The IRS-type PTB domain of human Dok-7 posed a problem of mixed chemistry: an exposed β-strand offered backbone hydrogen bonds, but it carried long, positively charged arginines and lay among both hydrophobic and acidic side chains. A 124-residue nanobody was varied against this site. All structures were generated by a model, and all effects on binding were predicted from them rather than measured.

Target sequence: RYALGEVHRFHVTVAPGTKLESGPATLHLCNDVLVLARDIPPAVTGQWKLSDLRRYGAVPSGFIFEGGTRCGYWAGVFFLSSAEGEQISFLFDCIVRGISPTKGPF

Starting nanobody: QLQLVESGGGLVQAGGSLRLSCTASGRARAMGWFRQGPGKEREFVASIRLSDGDTYYADSVKGRFTISRDNAKNTLYLQMNSLKSEDTAVYYCAKSNVYFIDIGDDTSIFYAVWGKGTRVTVSS

Here is the predicted structure of the unmutated complex.
Amino acid sequence: RYALGEVHRFHVTVAPGTKLESGPATLHLCNDVLVLARDIPPAVTGQWKLSDLRRYGAVPSGFIFEGGTRCGYWAGVFFLSSAEGEQISFLFDCIVRGISPTKGPF
Amino acid sequence: QLQLVESGGGLVQAGGSLRLSCTASGRARAMGWFRQGPGKEREFVASIRLSDGDTYYADSVKGRFTISRDNAKNTLYLQMNSLKSEDTAVYYCAKSNVYFIDIGDDTSIFYAVWGKGTRVTVSS
């Protein structure tokens, strides 16, 4: 994996009702790769490229995104509960637009 | 305050036309129209991505309905032509702060703010 910037991590809770294992997890974002990993036992439970997503954004209870058909098994809609949904959405916007999230403000 | 206010509904003869309006406040990245007919589930009608105006339509209305937006007035429109009795429904305006990389797919789960609806009745 090639990384130009920092790895950004967000603690989230995966909602039930999707193919993802529900419960506490960590969302990792490095460059254009999004990785979801459960904390205990440690394991990657999903992986996406941002270029393969159909849509994403903050919602009142967290963050929502949808993998397109190029995501294969990981196509579909996923909800992550988080108090940081707006921060996650801001980071995605920066990467989609080719802007460094660490260049920004306080 | 976030508000969506629909207007323009009414009674119209089959084959006729109506234009619905939706005034919105606050920020949005996409807007759409949904409808719910008697005894039916709410269904997608049309959507527009606000950054570039790209649009998407349900097959049942394609070629007959046109979604558009007046950026200066923050007003969303639905022009409905060649109306059929099957178009009878309450029409809802909705908006989303989700970024639609591909505009398409008619999933209401991505729309967070909804209007109260405006009724359209198409008589034969």
């Amino acid at each position: 994996r090639y990384a130009l910037g920092e790895v950004h991590r967000f603690h989230v809770t995966v909602a039930p009702g999707t193919k993802l294992e529900s419960g506490p997890a960590t969302l990792h974002l490095c460059n254009d790769v999004l990785v979801l990993a459960r904390d205990i036992p440690p394991a990657v439970t999903g992986q996406w490229k941002l270029s393969d997503l159909r849509r994403y954004g903050a919602v009142p209870s967290g963050f929502i995104f949808e993998g397109g058909t190029r995501c294969g098994y990981w196509a579909g809609v996923f909800f992550l509960s988080s108090a940081e949904g707006e921060q996650i959405s801001f980071l995605f916007d920066c990467i989609v637009r080719g802007i460094s999230p660490t260049k920004g403000p306080f | 305050q976030l508000q969506l206010v629909e207007s323009g509904g009414g009674l119209v003869q089959a084959g006729g036309s109506l234009r619905l309006s939706c005034t919105a406040s606050g920020r949005a990245r996409a807007m759409g129209w949904f409808r719910q007919g008697p005894g039916k589930e709410r269904e997608f009608v049309a959507s527009i991505r606000l950054s570039d105006g790209d649009t998407y339509y349900a097959d049942s209305v394609k070629g007959r309905f046109t979604i558009s937006r007046d950026n200066a007035k923050n007003t969303l429109y639905l022009q409905m032509n060649s109306l059929k009795s099957e178009d009878t429904a309450v029409y809802y305006c909705a908006k989303s702060n989700v970024y639609f990389i591909d505009i398409g797919d008619d999933t209401s789960i991505f729309y967070a703010v909804w209007g109260k609806g405006t009724r359209v009745t198409v008589s034969s």

Residues were numbered sequentially along each chain, not by an antibody scheme. In the starting design, the first running best, binder Y99 paired its backbone with target Y56, while binder I101 and D102 paired theirs with target R54. Binder V98 and F100 lay against target R55, and binder F110 covered target R55, I64, E66 and V77. Salt bridges joined binder R29 to target D93 and binder D105 to target R54. Every change below was made to the binder.

The first candidate carried I101L and D102E, and was predicted to bind about as tightly as the running best. The leucine additionally reached target V96 and the longer glutamate lay along target R54, but binder D105 lost its salt bridge. Gains and losses may have cancelled.

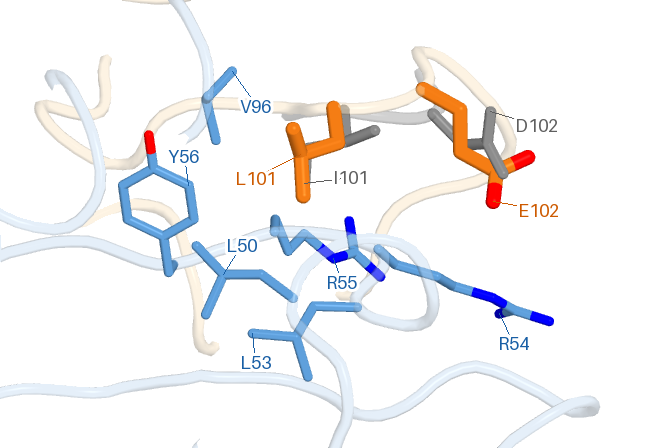
I101L and D102E, with old side chains in gray and new in orange, beside target residues in blue, including R54, Y56 and V96. These views use one predicted model apiece and draw its polar contacts as dashes; the text follows the consensus of the predictions, so the two can differ.

With I101L, D102E and S108A, the complex was expected to be about as stable as before. The leucine again reached target V96, although binder F110 lost contact with target E66. Neither serine nor alanine at 108 engaged the target steadily, and the starting design was retained.

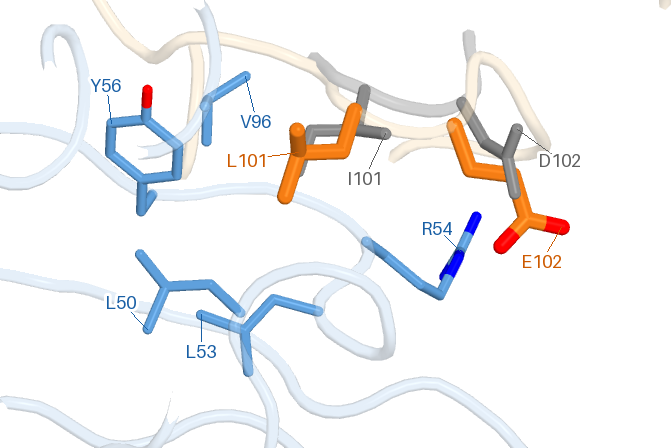
I101L and D102E beside target L53, R54, Y56 and V96.

Y99G with D105N greatly impaired predicted binding. No reliable bound arrangement emerged. Glycine removed a ring that had rested on target Y56 and may have loosened the paired backbone, while asparagine removed the charge facing target R54; their effects could not be separated.

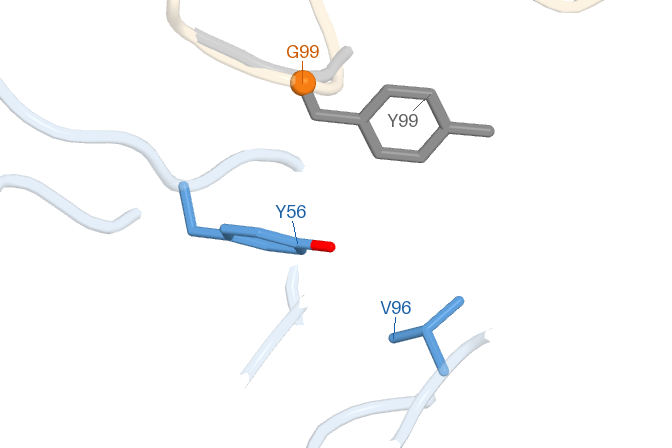
Y99G beside target Y56 and V96.

N97M and I101L were evaluated next, giving a slightly tighter predicted binder. Methionine grazed target G57 and A58, where asparagine had made no lasting contact, and leucine added target V96. Because I101L had brought no gain in other combinations, it could not be credited alone. This candidate became the running best.

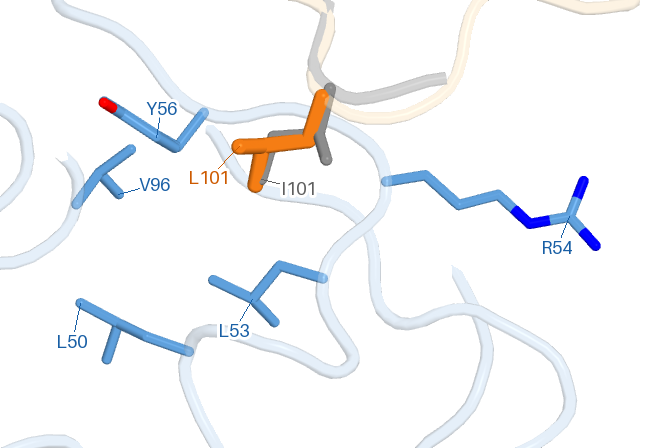
I101L among target L50, L53, R54, Y56 and V96.

Once the binder acquired V98T and Y99G, the modelled complex was far less stable. The nanobody could not be placed with confidence. V98 had lain across target R55, Y56 and G57, and threonine made that contact surface more polar. A second large loss involving Y99G suggested, without proving, that the tyrosine mattered.

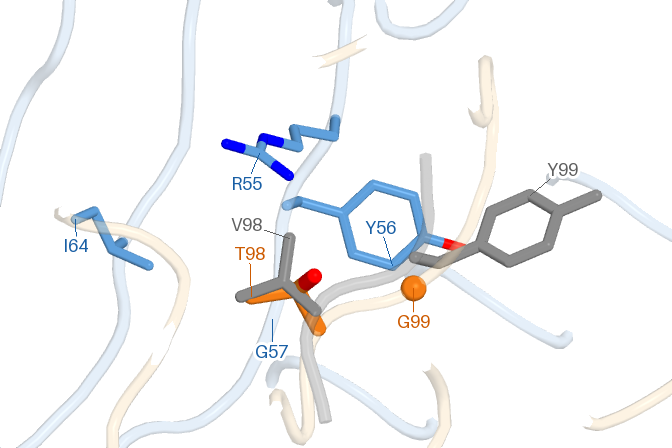
V98T and Y99G beside target R55, Y56, G57 and I64.

Together, M97S, D102E and I109A impaired predicted binding. Serine hydrogen-bonded to the backbone of target A58 and glutamate formed a salt bridge with target R54, but alanine scarcely reached target I64, against which isoleucine had rested. The lost hydrophobic contact may have outweighed the polar gains.

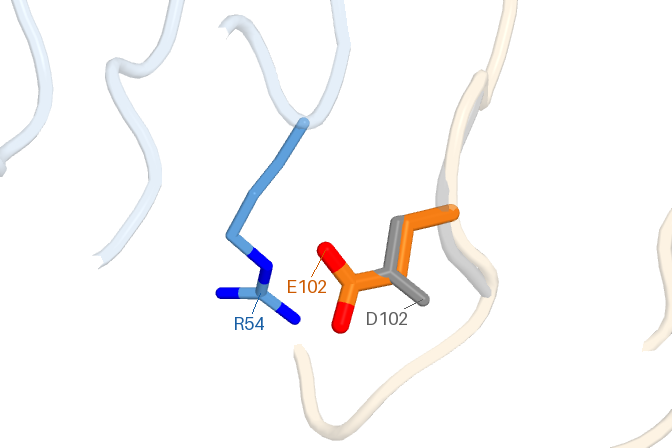
D102E beside target R54.

The candidate bearing D54S, D102E and A112S was computed to bind about as tightly as the running best. Binder position 54 made no steady contact, and position 112 only brushed target P60, before and after. Glutamate again formed a salt bridge with target R54, without a net benefit, and the changes were not kept.

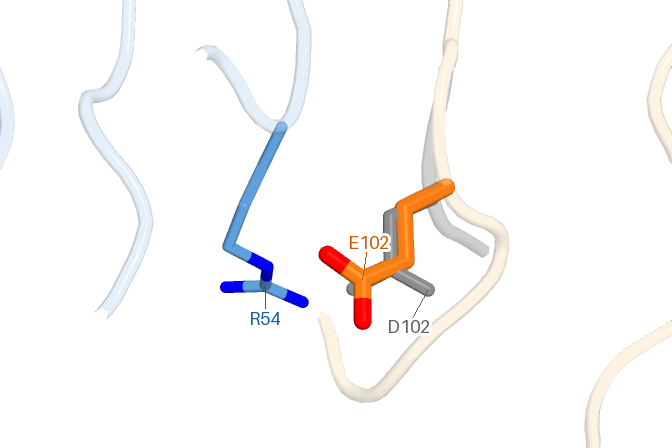
D102E and the neighbouring target R54.

With M97N and L101R, predicted stability was about unchanged. The reversion at 97 removed only marginal contacts. Arginine gave up leucine's contacts with target Y56 and V96 but hydrogen-bonded to the backbone of target L50 and L53; binder Y99 now reached target V96, while binder D102 lost its backbone pairing. The exchange appeared roughly even, and the running best stood.

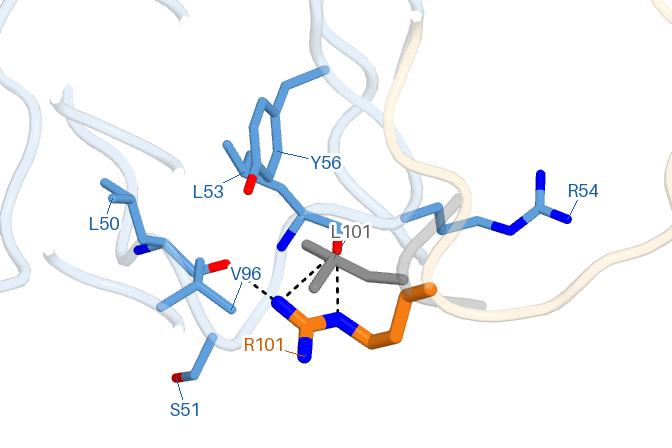
L101R among target L50, S51, L53, R54, Y56 and V96.

Combining V98T, L101Y and D106W sharply weakened predicted binding. No dependable complex was available to inspect. Tryptophan removed the charge that had paired with target R55, tyrosine may have crowded the space by target Y56 and V96, and threonine added polarity at 98. Any of these could have contributed.

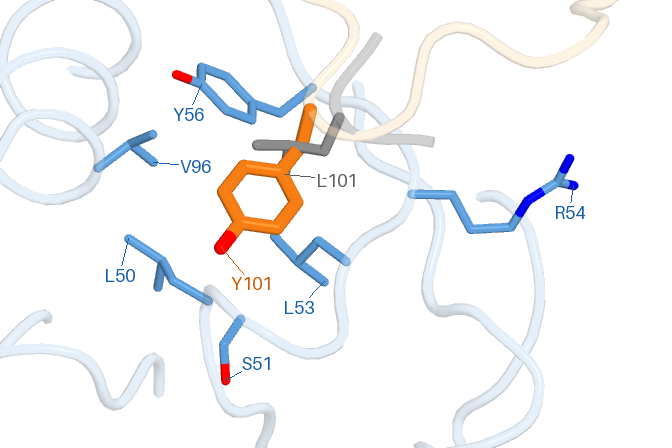
L101Y beside target L53, R54, Y56 and V96.

When R29K and D102W were evaluated, the result was a far looser predicted binder, with no well-defined placement. Lysine kept the charge that had faced target D93 but lacked arginine's reach and forked hydrogen-bonding group. Tryptophan put a bulky ring where a small acid had adjoined target R54. Neither effect was isolated.

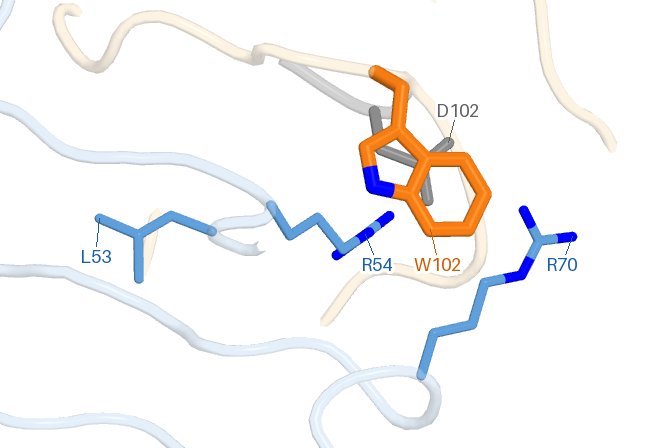
D102W beside target L53, R54 and R70.

After Y99V, D102N and I109W were introduced, the complex was expected to be far less stable. Its geometry was uncertain. Plausible causes included loss of the aromatic contact with target Y56, loss of negative charge near target R54, and excess bulk against target I64.

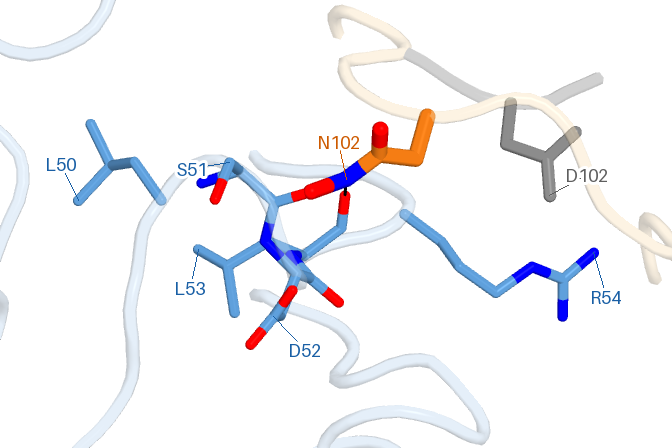
D102N near target S51, D52, L53 and R54.

The pair D54I and D105G greatly reduced predicted binding. No trustworthy binding mode was found. Binder D54 had made no steady target contact, and binder D105 had bonded to target R55 through its backbone, which glycine also possesses. The old contacts therefore did not explain the loss.

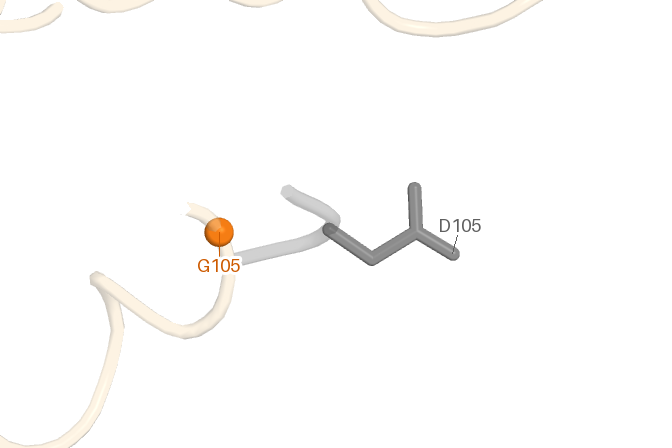
D105G, with the old binder overlaid on the new pose and no target residue near enough to draw.

F100Y, L101R and I109L yielded a looser predicted binder than the running best. Tyrosine preserved the contact with target R55. Arginine again bonded to the backbone of target L50 and L53, and binder D102 again lost its pairing. Leucine at 109 only skimmed target V59 and I64. Since L101R had been tolerated earlier, poorer packing at 109 was a plausible cause, although the hydroxyl at 100 could not be excluded.

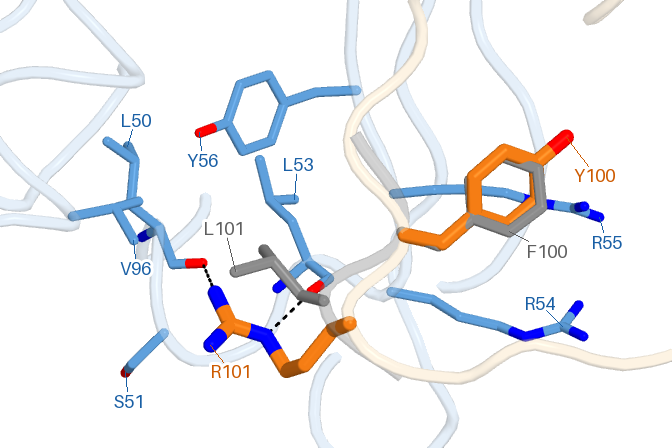
L101R and F100Y beside target L50, L53, R54, R55 and Y56.

Given V98Y and F110R, the modelled complex became less stable. Tyrosine extended to target V59 and I64, but arginine abandoned the phenylalanine's contacts with target I64, E66 and V77 and brought a positive charge close to target R55. Binder D102 also lost its backbone pairing. Repulsion and lost packing probably outweighed the added contacts.

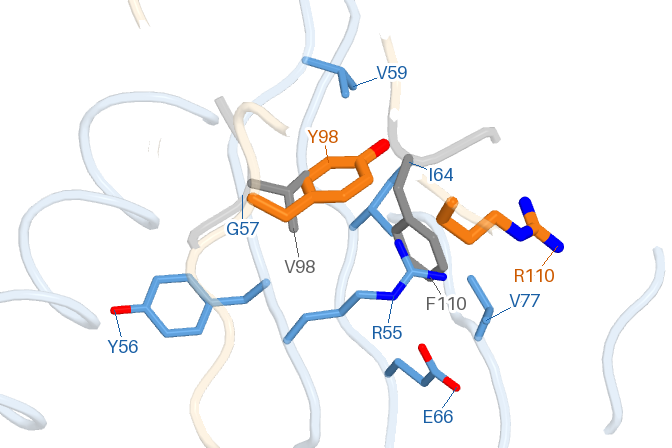
V98Y and F110R among target R55, Y56, V59, I64, E66 and V77.

Y99Q, D105Q and F110E together severely impaired predicted binding. The interface could not be modelled reliably. The rings that had covered target Y56 and the patch around target I64 were both gone, and glutamate at 110 may have been repelled by target E66. The part played by D105Q was unresolved.

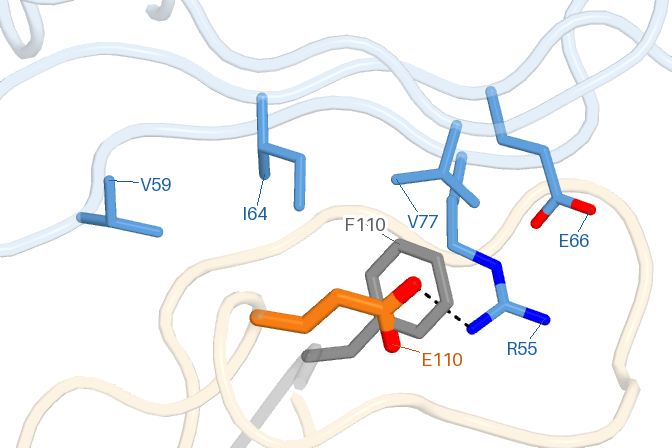
F110E beside target R55, I64, E66 and V77.

The candidate with R29A and D106E was predicted to bind far more loosely. It had no convincing position on the target. Alanine could not maintain the salt bridge to target D93, whereas glutamate kept the charge facing target R55 on a longer arm. R29A was the more drastic change chemically, but was not tested alone.

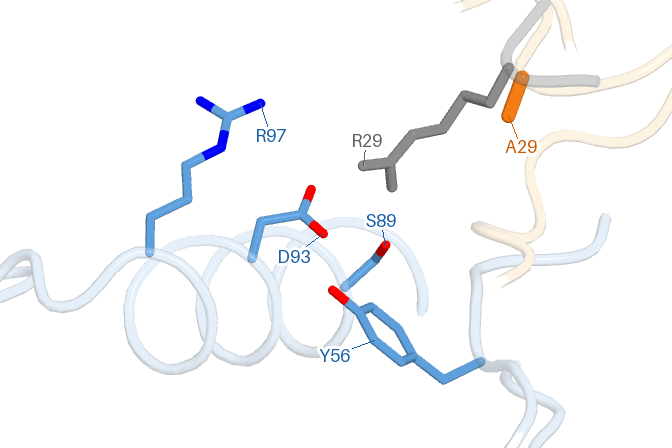
R29A beside target Y56, S89, D93 and R97.

On acquiring D102E, D105G and A112S, the binder formed a more stable predicted complex. Glutamate added a salt bridge to target R54, and although G105 only grazed target R55, the backbone of binder G104 now bonded to that arginine. S112 still just brushed target P60. D102E and A112S had been neutral alongside D54S, so glycine may have helped by letting the loop settle. Its earlier poor showing then pointed to D54I or to the different context. This candidate became the running best.

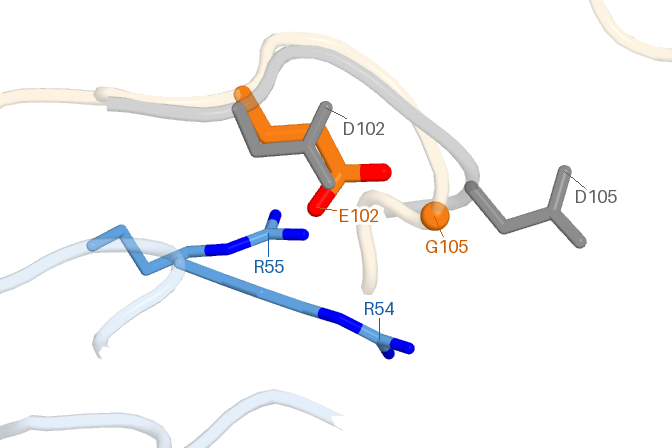
D102E and D105G beside target R54 and R55.

Adding I103M and T107N improved predicted binding. Neither original residue had touched the target steadily, whereas methionine lightly met target R54 and asparagine lightly met target R55 and V77. Such faint contacts did not fully explain the gain. Both changes were kept.

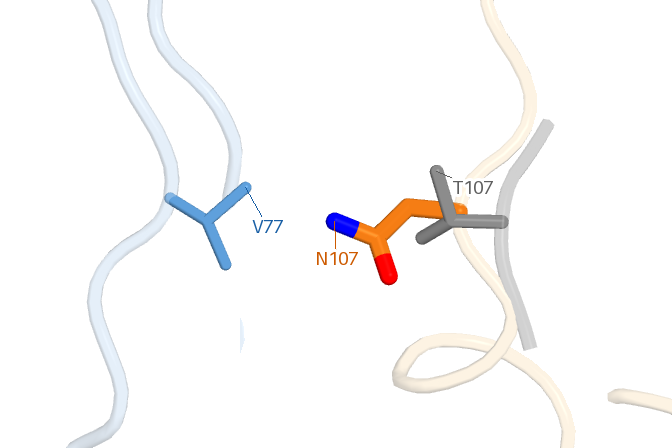
T107N beside target V77.

That candidate was the best overall, carrying N97M, I101L, D102E, I103M, D105G, T107N and A112S. It was predicted to bind far better than the starting design, with moderate confidence in the modelled interface.

Final nanobody: QLQLVESGGGLVQAGGSLRLSCTASGRARAMGWFRQGPGKEREFVASIRLSDGDTYYADSVKGRFTISRDNAKNTLYLQMNSLKSEDTAVYYCAKSMVYFLEMGGDNSIFYSVWGKGTRVTVSS

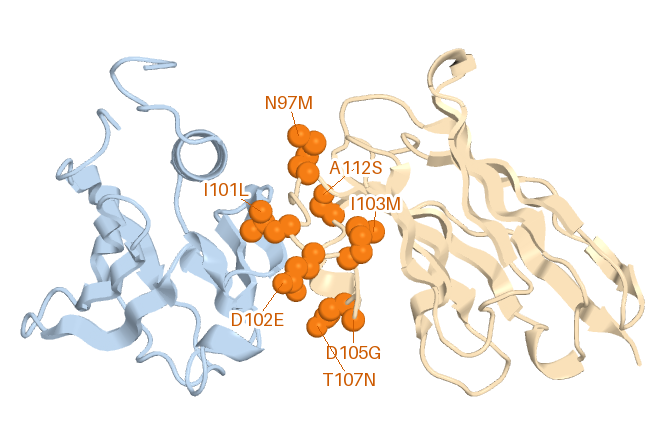
The whole final complex, with the target in pale blue, the binder in pale orange and side chains that differ from the start as orange spheres.

Overall, the predictions favored a binder whose backbone at 99, 101 and 102 paired with the target strand at Y56 and R54. Around this pairing they favored nonpolar and aromatic surface: valine at 98 and rings at 99 and 100 over target R55 and Y56, leucine at 101 toward target V96 (although arginine was tolerated once), isoleucine at 109 against target I64, and phenylalanine at 110 across target R55, I64, E66 and V77. The preferred charges were complementary, with binder E102 facing target R54, binder D106 facing target R55 and binder R29 facing target D93. Glycines at 104 and 105 offered their backbones to target R55.

Because changes always came in groups, the cautions remained inferences. The predictions disfavored candidates that removed the ring at 99, placed a charge at 110, loosened the contact at 109, put threonine at 98, replaced R29, or introduced large aromatic side chains at 101, 102, 106 or 109.